# Reading an antibody interface on an archaeal elongation factor

The target, a Thermoprotei transcription elongation factor or one domain of it: MGKVFLVGDSLGRRRRGRRIRPRPKRKLPEIFQCPRCGEETVSVSKDKKLGVIKVICSNCGLSYQFEPNPYLHPVDYYSRFIDKFEESATGGLSIESKKVST

The starting antibody Fv: VH: EVKLQESGGGLVQPGGSMKLSCVASGFDISDALLSWVRQSPEKGLEWVAEIKNEDLNYATHYAESVKGKFIISRDDSKSRLYLQMNSLRAEDTGIYYCVLREGNIPMQDYWGQGTSVTVSS VL: DIQLTQSPAFMAASPGEKVTITCSVSSSSSSSSVHWYQQKSETSPKPWIYGTSNLVSGVPVRFSGSGSGTSYSLTISSMEAEDAATYYCQQLRRNYTTFGGGTKLEIK

Backbone model:
């Protein structure tokens, strides 16, 4: 049964017959909608050099950085990313106007 | 003040080559996405190519009409964007704009004044 | 691939008239948005509306944008002479960009 390619990973090494401890299976990265360009291309990652969390749209380049917090999930950082974007974009709309849901 | 200035355009024969340059002043381009957009009377605005920033591994993307002919590149230390154009044809004629999209301000694309490229015998 | 069709290609409006320019996308993505540019004669395009409905700083509030899916519009609530220009819609899709054909708006 032809196997599945994981995004960004290669699993070819396990076919070499060496004793390789299985790595935890990576889930597909969570991808979010960009508030600027509309494409589902926003990802959350840790920048190893700076030790920060980067949230970046791979399509239009919109990005913000956040302090790491081990209790936060990617969706929490995405929420903060949205808040920063809306705060910066406010020119004639209140920040809460698009957030209101019934 | 943010300013983009293109150069290197002019007249070139079909099959020829030309290299466009764009210099940015008044800011650091390293976090920006950079692109070339051309304009002609017949086609209007036409996206040509884009090069991403360091966070996005400087990935490049091209319109199908120029794939294999044009090469976009950037030199952030010199605040420059380039477009190498090869195998030029009449349909490549137009005004070429350098375009910068900032990465951390909601929306502010900066456009240069354009440089004219004419491909004619 | 994706085509953006603007309508009308040309129109004229009297001062005070409401103007609506449309941009149709040949196929929808789940959540794409549209950007708008204003270009006056012999100048480069200027960003005007981004993310479908957000005005660029300095754009008069008589402008608005709306739409979703395959249908987007730019509206001027009351035409002024300075609004005469060509307007382009743009969509950024994964790793490529498409512009509409433009709408030339003149003042009567």
């Amino acid at each position: 049964m032809g196997k599945v390619f994981l995004v960004g990973d290669s699993l070819g090494r396990r076919r070499r017959g060496r004793r390789i401890r299985p790595r935890p299976k990576r889930k597909l990265p969570e991808i979010f909608q960009c508030p600027r360009c509309g494409e589902e291309t926003v990802s959350v990652s840790k920048d190893k050099k700076l030790g920060v969390i980067k949230v970046i749209c791979s399509n239009c380049g919109l990005s913000y950085q956040f302090e790491p917090n081990p209790y936060l999930h990617p969706v929490d950082y995405y929420s903060r990313f949205i808040d920063k974007f809306e705060e910066s974009a406010t020119g004639g709309l209140s920040i809460e106007s698009k957030k209101v849901s019934t | 003040e943010v300013k983009l200035q293109e150069s290197g355009g002019g007249l070139v024969q079909p099959g020829g080559s030309m290299k466009l340059s764009c210099v940015a002043s008044g800011f650091d381009i390293s976090d920006a996405l950079l692109s070339w957009v051309r304009q002609s009377p017949e086609k209007g605005l036409e996206w040509v190519a884009e090069i991403k920033n360091e966070d996005l591994n400087y990935a490049t993307h091209y319109a199908e009409s120029v794939k294999g002919k044009f090469i976009i590149s950037r030199d952030d230390s010199k605040s420059r964007l380039y477009l190498q154009m090869n195998s030029l044809r009449a349909e490549d004629t137009g005004i070429y704009y350098c375009v910068l999209r900032e990465g951390n301000i909601p929306m502010q694309d900066y456009w240069g004044q354009g440089t004219s490229v004419t491909v004619s015998s | 691939d994706i085509q953006l069709t603007q309508s009308p290609a040309f129109m004229a409006a009297s001062p005070g008239e409401k103007v609506t320019i449309t941009c149709s996308v040949s196929s929808s993505s789940s959540s794409s948005s549209v950007h708008w540019y204003q270009q006056k004669s012999e100048t480069s395009p200027k960003p005007w509306i981004y993310g479908t409905s957000n005005l660029v700083s300095g754009v008069p509030v008589r402008f608005s944008g709306s739409g979703s899916g395959t249908s987007y519009s730019l509206t001027i609530s009351s035409m002024e002479a300075e609004d005469a220009a060509t307007y382009y819609c743009q969509q950024l899709r994964r790793n490529y960009t498409t512009f509409g054909g433009g709408t030339k708006l003149e003042i009567k």

The site includes two cysteine-bearing target loops, Pro35 to Glu39 and Ser58 to Cys60, the adjoining strands, and a helix carrying Phe85, Ser88 and Ala89. Numbering is sequential along each chain, without an antibody scheme. Residues marked heavy or light belong to the binder.

All structures and binding effects here are model predictions, not experimental findings. Each variant is built from and compared with the incumbent, the best design so far.

## Around the cysteine loops

Q: What follows from serine in place of heavy Pro106, aspartate in place of light Ser33 and serine in place of light Arg94? The proline packs on target Phe85, Ser88 and Ala89 and bonds to Arg36 through its backbone. Ser33 hydrogen-bonds to the Cys37 backbone, and Arg94 to that of Glu40 while resting on Thr41.

A: The modelled interface deteriorates, and the start remains the incumbent. No reliable pose emerges. Losing the proline's nonpolar ring, or adding negative charge near target Glu39, could be responsible.

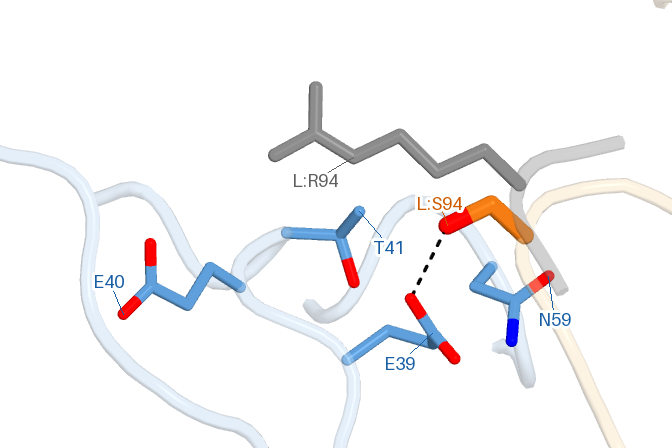
Serine in place of light Arg94 near target Glu39, Glu40, Thr41 and Asn59, with the old side chain gray, the new one orange and the target blue. Dashes in these pictures mark polar contacts in a single prediction; the discussion ignores those that don't recur across predictions.

Q: Consider glycine in place of heavy Lys52 and asparagine in place of heavy Gly103. The lysine hydrogen-bonds to the backbone of target Ser58 and Asn59, and the glycine pairs backbones with Ser63. What happens?

A: By the model, this variant is less likely to bind, and it is dropped. Its placement is uncertain. Glycine cannot supply the lysine's side-chain bonds, though either substitution could be the cause.

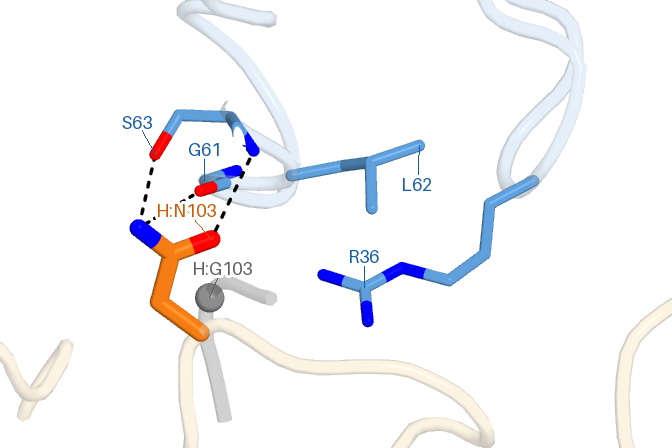
Asparagine in place of heavy Gly103, near target Arg36, Gly61, Leu62 and Ser63.

Q: Heavy Arg101 packs on target Arg36 and Cys60, while light Ser29 and Ser32 graze Glu39 and Gly38, respectively. What of tyrosine in place of Arg101, arginine in place of Ser29 and histidine in place of Ser32?

A: The incumbent stays, as the modelled interface deteriorates. With no dependable pose, one can only suspect that a rigid ring fits poorly where the flexible arginine lay.

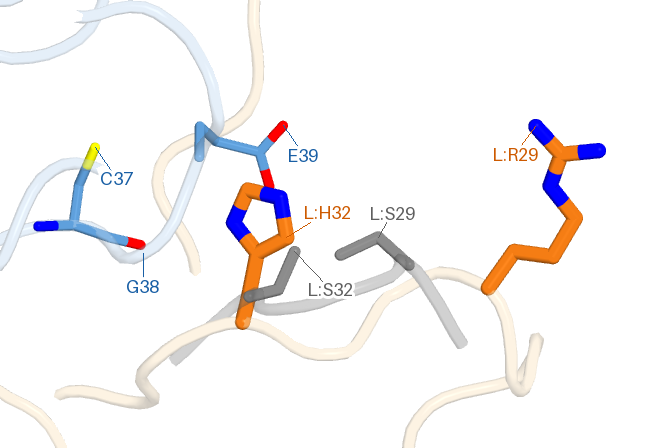
Histidine in place of light Ser32 and arginine in place of light Ser29, overlaid on the earlier pose near target Cys37, Gly38 and Glu39.

Q: The next variant has glutamine in place of heavy Leu56, lysine in place of light Ser31 and serine in place of light Asn95. The leucine packs on target Ile56 and Ser58, Ser31 brushes Gly38 and Glu39, and the Asn95 backbone bonds to Asn59. How does it fare?

A: It is less likely to bind, by the model, and is set aside. No pose is trustworthy, but a polar amide may be a poor partner for target Ile56.

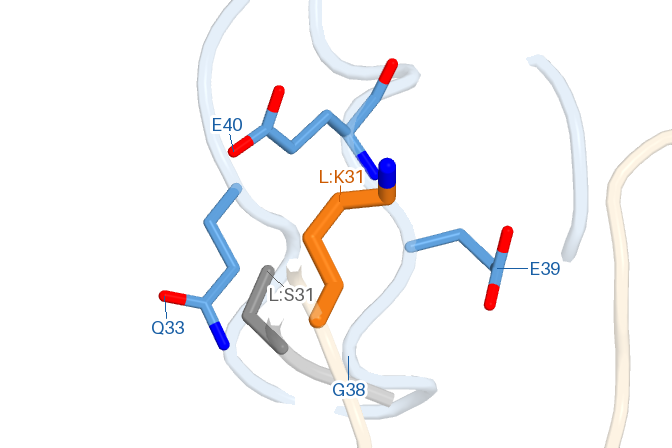
Lysine in place of light Ser31, overlaid on the earlier pose near target Gln33, Gly38, Glu39 and Glu40.

Q: What about methionine in place of heavy Leu33 and isoleucine in place of light Leu92? The heavy leucine packs on target Cys60 and Gly61. The light one packs on Cys37 and Cys60, with a backbone bond to Asn59.

A: The modelled interface deteriorates and the pair is discarded. The model settles on no clear pose. Both substitutions stay hydrophobic, so shape may matter: isoleucine branches closer to the backbone than leucine.

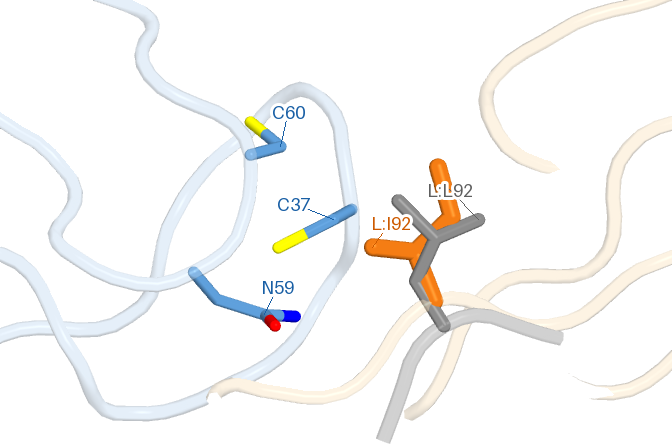
Isoleucine in place of light Leu92, overlaid on the earlier pose near target Cys37, Asn59 and Cys60.

Q: Light Asn95 bonds to target Asn59 through its backbone. What does glycine in place of Asn95 do alone?

A: The modelled interface holds about level, and asparagine stays. Glycine makes only glancing contact with Asn59, suggesting the bond contributes little.

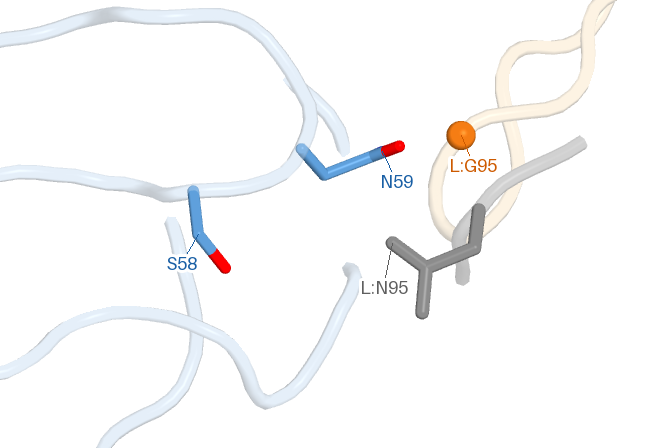
Glycine in place of light Asn95, near target Ser58 and Asn59.

## The helix face and the neighbouring strands

Q: Light Asn54, in CDR-L2, has no steady target contact. What happens with tyrosine in place of Asn54?

A: The modelled interface improves, and this variant becomes the incumbent. The tyrosine packs on target Phe85 and Ala89, and light His35 gains packing on Arg36. The aromatic ring probably covers nonpolar helix surface beyond the reach of a short amide.

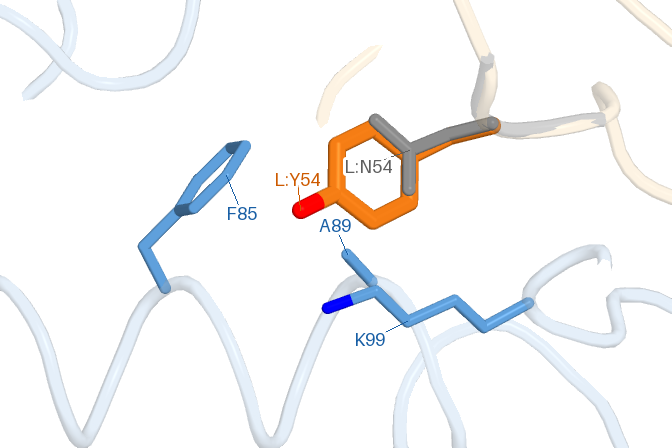
Tyrosine in place of light Asn54, with the old binder overlaid on the new pose near target Phe85, Ala89 and Lys99.

Q: Take arginine in place of heavy Leu56, tyrosine in place of heavy Ile105 and asparagine in place of light Tyr54. Leu56 lies on target Ile56 and Ser58, Ile105 currently has no steady contact, and Tyr54 covers Phe85 and Ala89. What results?

A: The variant is far less likely to bind, by the model, and is rejected. It has no credible pose. Undoing the tyrosine's helix packing probably contributes, and a charge beside target Ile56 may add to the cost.

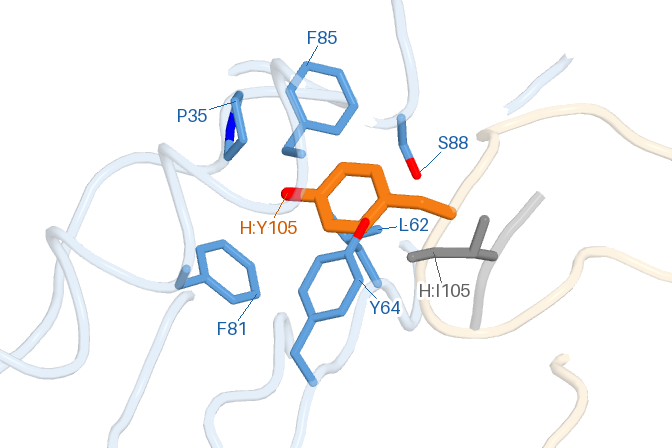
Tyrosine in place of heavy Ile105, overlaid on the earlier pose near target Pro35, Leu62, Tyr64, Phe81, Phe85 and Ser88.

Q: Heavy Asn104 now just brushes target Ser63, and light Leu92 packs on Cys37 and Cys60. What comes of glutamine in place of Asn104 and methionine in place of Leu92?

A: The modelled interface improves greatly, giving a new incumbent. Glutamine only skims Ser63 and Gln65, while methionine packs on Cys60 and bonds to Asn59 through its backbone. Light Ser32 and Arg93 both engage Glu39, light Ser33 trades a hydrogen bond for packing on Cys37, and light Arg94 leaves Thr41. Unbranched methionine may let the light loops settle better, but neither substitution is tested alone.

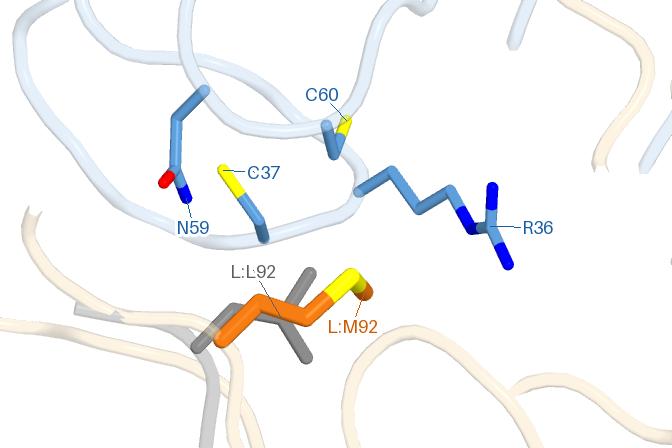
Methionine in place of light Leu92, near target Arg36, Cys37, Asn59 and Cys60.

Q: What is the effect of isoleucine in place of heavy Leu33, valine in place of heavy Gly103 and asparagine in place of light Ser33? Leu33 packs on target Cys60 and Gly61, Gly103 pairs backbones with Ser63, and Ser33 packs on Cys37 and pairs backbones with it.

A: Binding is more likely, by the model, and all three are carried forward. The pose shifts. Isoleucine retains only Gly61, valine adds packing on Gly61 while keeping the Ser63 pairing, and asparagine keeps the Cys37 contacts and adds bonds to the backbone of Pro35 and Arg36. Heavy Gln104 gains packing on Tyr64, while heavy Lys52 loses its Ser58 bond. Valine's liking for strand geometry and the amide's longer reach are both plausible contributors.

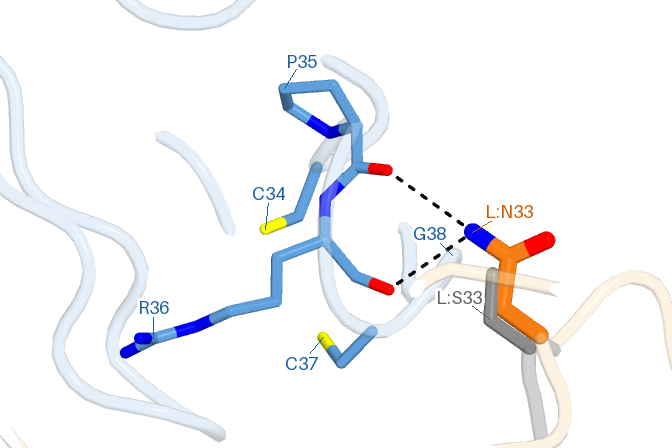
Asparagine in place of light Ser33, beside the target loop from Cys34 to Gly38.

## The centre of the site and its rim

Q: Suppose tyrosine in place of heavy Arg101, histidine in place of heavy Tyr110 and tyrosine in place of light Met92. Arg101 packs on target Arg36, despite their like charges, and on Cys60, whose backbone it hydrogen-bonds. Tyr110 has no steady contact. Met92 packs on Cys37 and Cys60, with a backbone bond to Asn59. What changes?

A: The modelled interface deteriorates, so the incumbent stands. Neither new heavy residue holds a contact, and light Tyr92 engages Asn59 and Cys60 but not Cys37. The pose moves: heavy Ile105 gains Tyr64, Phe81 and Lys84, while heavy Ile33, Asp55 and Gln104 lose contacts. Arginine's packing and bond may outweigh its charge repulsion.

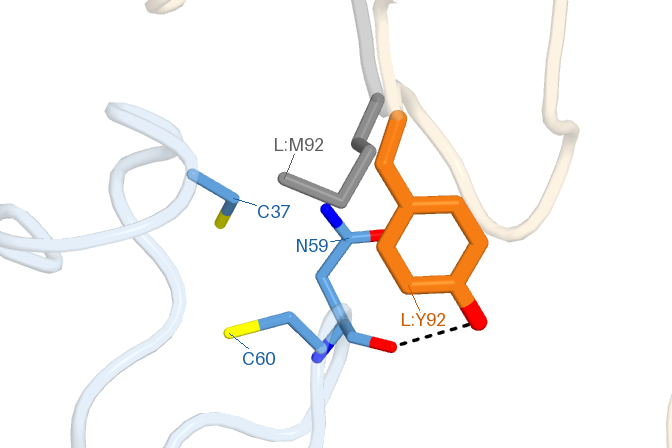
Tyrosine in place of light Met92, near target Cys37, Asn59 and Cys60.

Q: Heavy Gln108 grazes target Ile95, light Asn33 holds the backbone from Pro35 to Cys37, and light Arg93 packs on Glu39. What follows from methionine in place of Gln108, serine in place of Asn33 and glycine in place of Arg93?

A: The modelled interface deteriorates sharply, and nothing is kept. The model cannot place the variant reliably. Shortening both light side chains probably loosens the hold on this target loop, though their shares are unknown.

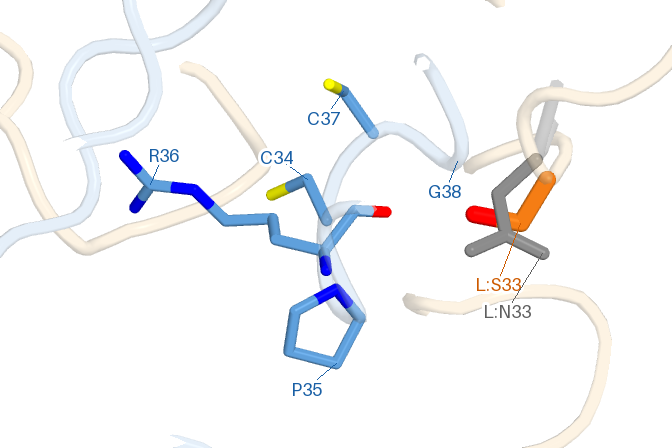
Serine in place of light Asn33, overlaid on the earlier pose beside target Cys34 to Gly38.

Q: How does the model treat tryptophan in place of light Gly51 and asparagine in place of light Arg94? The glycine scarcely meets target Arg36, and the arginine's backbone bonds to Glu39.

A: It finds binding less likely, and the variant is dropped. Tryptophan packs on Arg36, Phe85 and Ala89, but the pose shifts and Asn94 only brushes Glu39 and Asn59. Heavy Lys52 regains its Ser58 bond, yet light Asn33 loses its Pro35 bond and Cys37 packing, and light His35 leaves Arg36. The bulky ring may displace these neighbours.

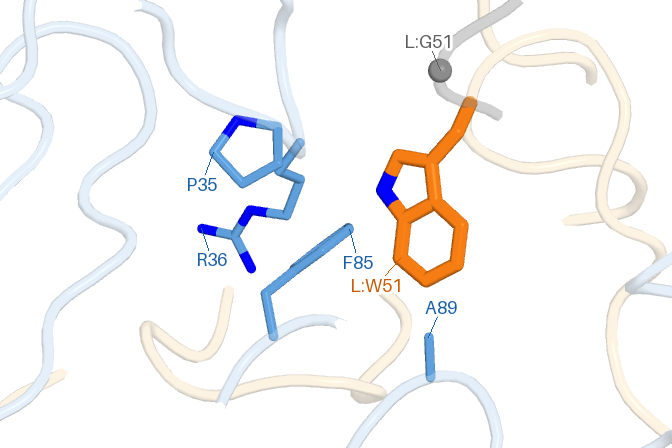
Tryptophan in place of light Gly51, near target Pro35, Arg36, Phe85 and Ala89.

Q: Heavy Met107 lightly touches target Ser88 and Ala89. What of glycine in place of Met107?

A: The variant is about as likely to bind, by the model, and is not adopted. Glycine has no steady contact, while heavy Ile105 picks up Leu93. The methionine appears peripheral.

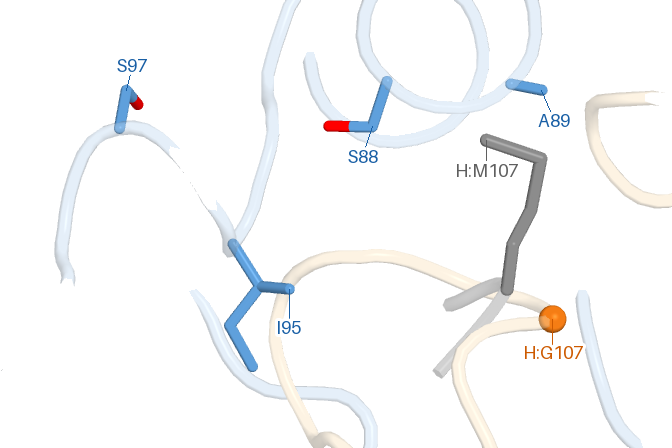
Glycine in place of heavy Met107, near target Ser88, Ala89, Ile95 and Ser97.

Q: Light Arg94 bonds to target Glu39 through its backbone. What does glycine in place of Arg94 do?

A: The modelled interface is essentially unchanged, and arginine remains. Glycine makes the same bond, so the side chain seems dispensable.

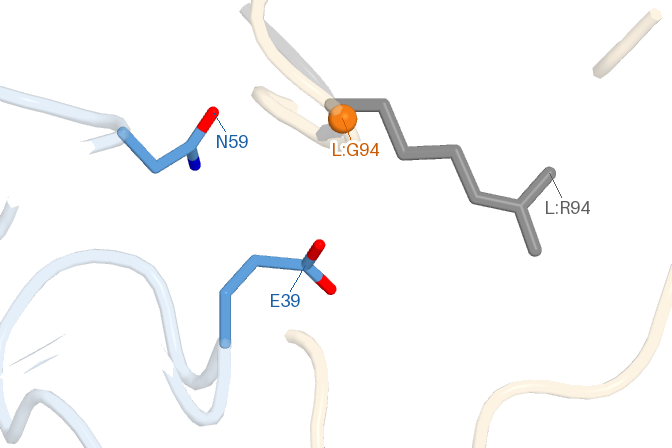
Glycine in place of light Arg94, near target Glu39 and Asn59.

Q: Light Arg93 packs on target Glu39. What happens with glutamine in place of Arg93?

A: Little changes in the modelled interface, and the incumbent stays. Glutamine also packs on Glu39, suggesting that this contact needs no positive charge.

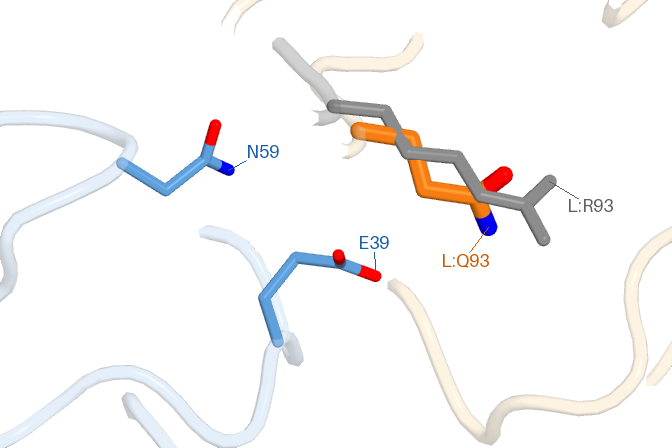
Glutamine in place of light Arg93, near target Glu39 and Asn59.

Q: What about asparagine in place of heavy Met107, which skims target Ser88 and Ala89, with arginine in place of light Val56, which has no steady contact?

A: Predicted binding is much the same, and neither is kept. Neither new residue contacts the target steadily, which probably explains the indifference.

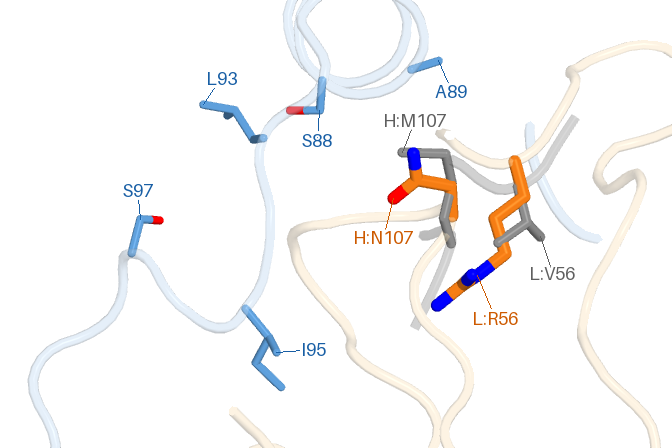
Asparagine in place of heavy Met107 and arginine in place of light Val56, near target Ser88, Ala89, Leu93, Ile95 and Ser97.

## What this target wants

The best design carries heavy Ile33, Val103 and Gln104 with light Asn33, Tyr54 and Met92. By the model, it is far more likely to bind than the start, and its interface is confidently predicted.

Its sequence: VH: EVKLQESGGGLVQPGGSMKLSCVASGFDISDAILSWVRQSPEKGLEWVAEIKNEDLNYATHYAESVKGKFIISRDDSKSRLYLQMNSLRAEDTGIYYCVLREVQIPMQDYWGQGTSVTVSS VL: DIQLTQSPAFMAASPGEKVTITCSVSSSSSSSNVHWYQQKSETSPKPWIYGTSYLVSGVPVRFSGSGSGTSYSLTISSMEAEDAATYYCQQMRRNYTTFGGGTKLEIK

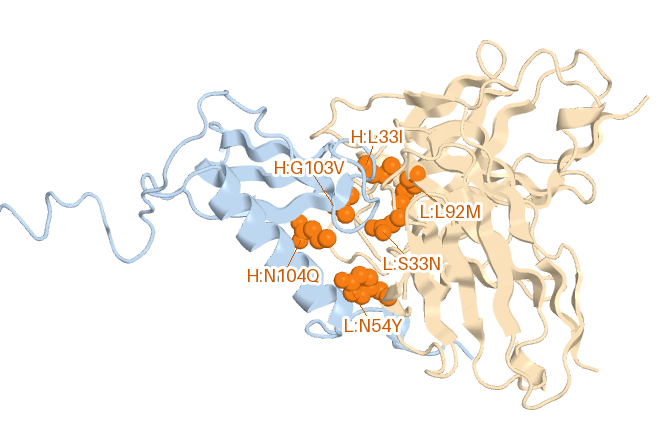
The whole final complex, with the target pale blue, the binder pale orange and side chains that differ from the start as orange spheres.

On the helix, the predictions favor an aromatic ring at light 54, joining light Tyr50 and heavy Pro106 around target Phe85. This is the only gain traced to a single substitution.

At the cysteine loops, they favor flexible, nonpolar methionine at light 92, an amide at light 33 to bond with the target backbone, and arginine at heavy 101 against target Arg36 and Cys60. Along the strands, they favor branched hydrophobes at heavy 33 and 103 over target Gly61, glutamine at heavy 104 against Tyr64, and leucine at heavy 56 on Ile56. Heavy Lys52 and Asp55 add polar links to target Asn59 and Lys54. Evidence for these preferences comes from grouped substitutions and modelled contacts.

With the same caution, the predictions argue against tyrosine at heavy 101, polar or charged residues at heavy 56, isoleucine or tyrosine at light 92, and tryptophan at light 51. Heavy 107 and light 94 and 95 each tolerate glycine, and light 93 accepts glutamine, without predicted gain.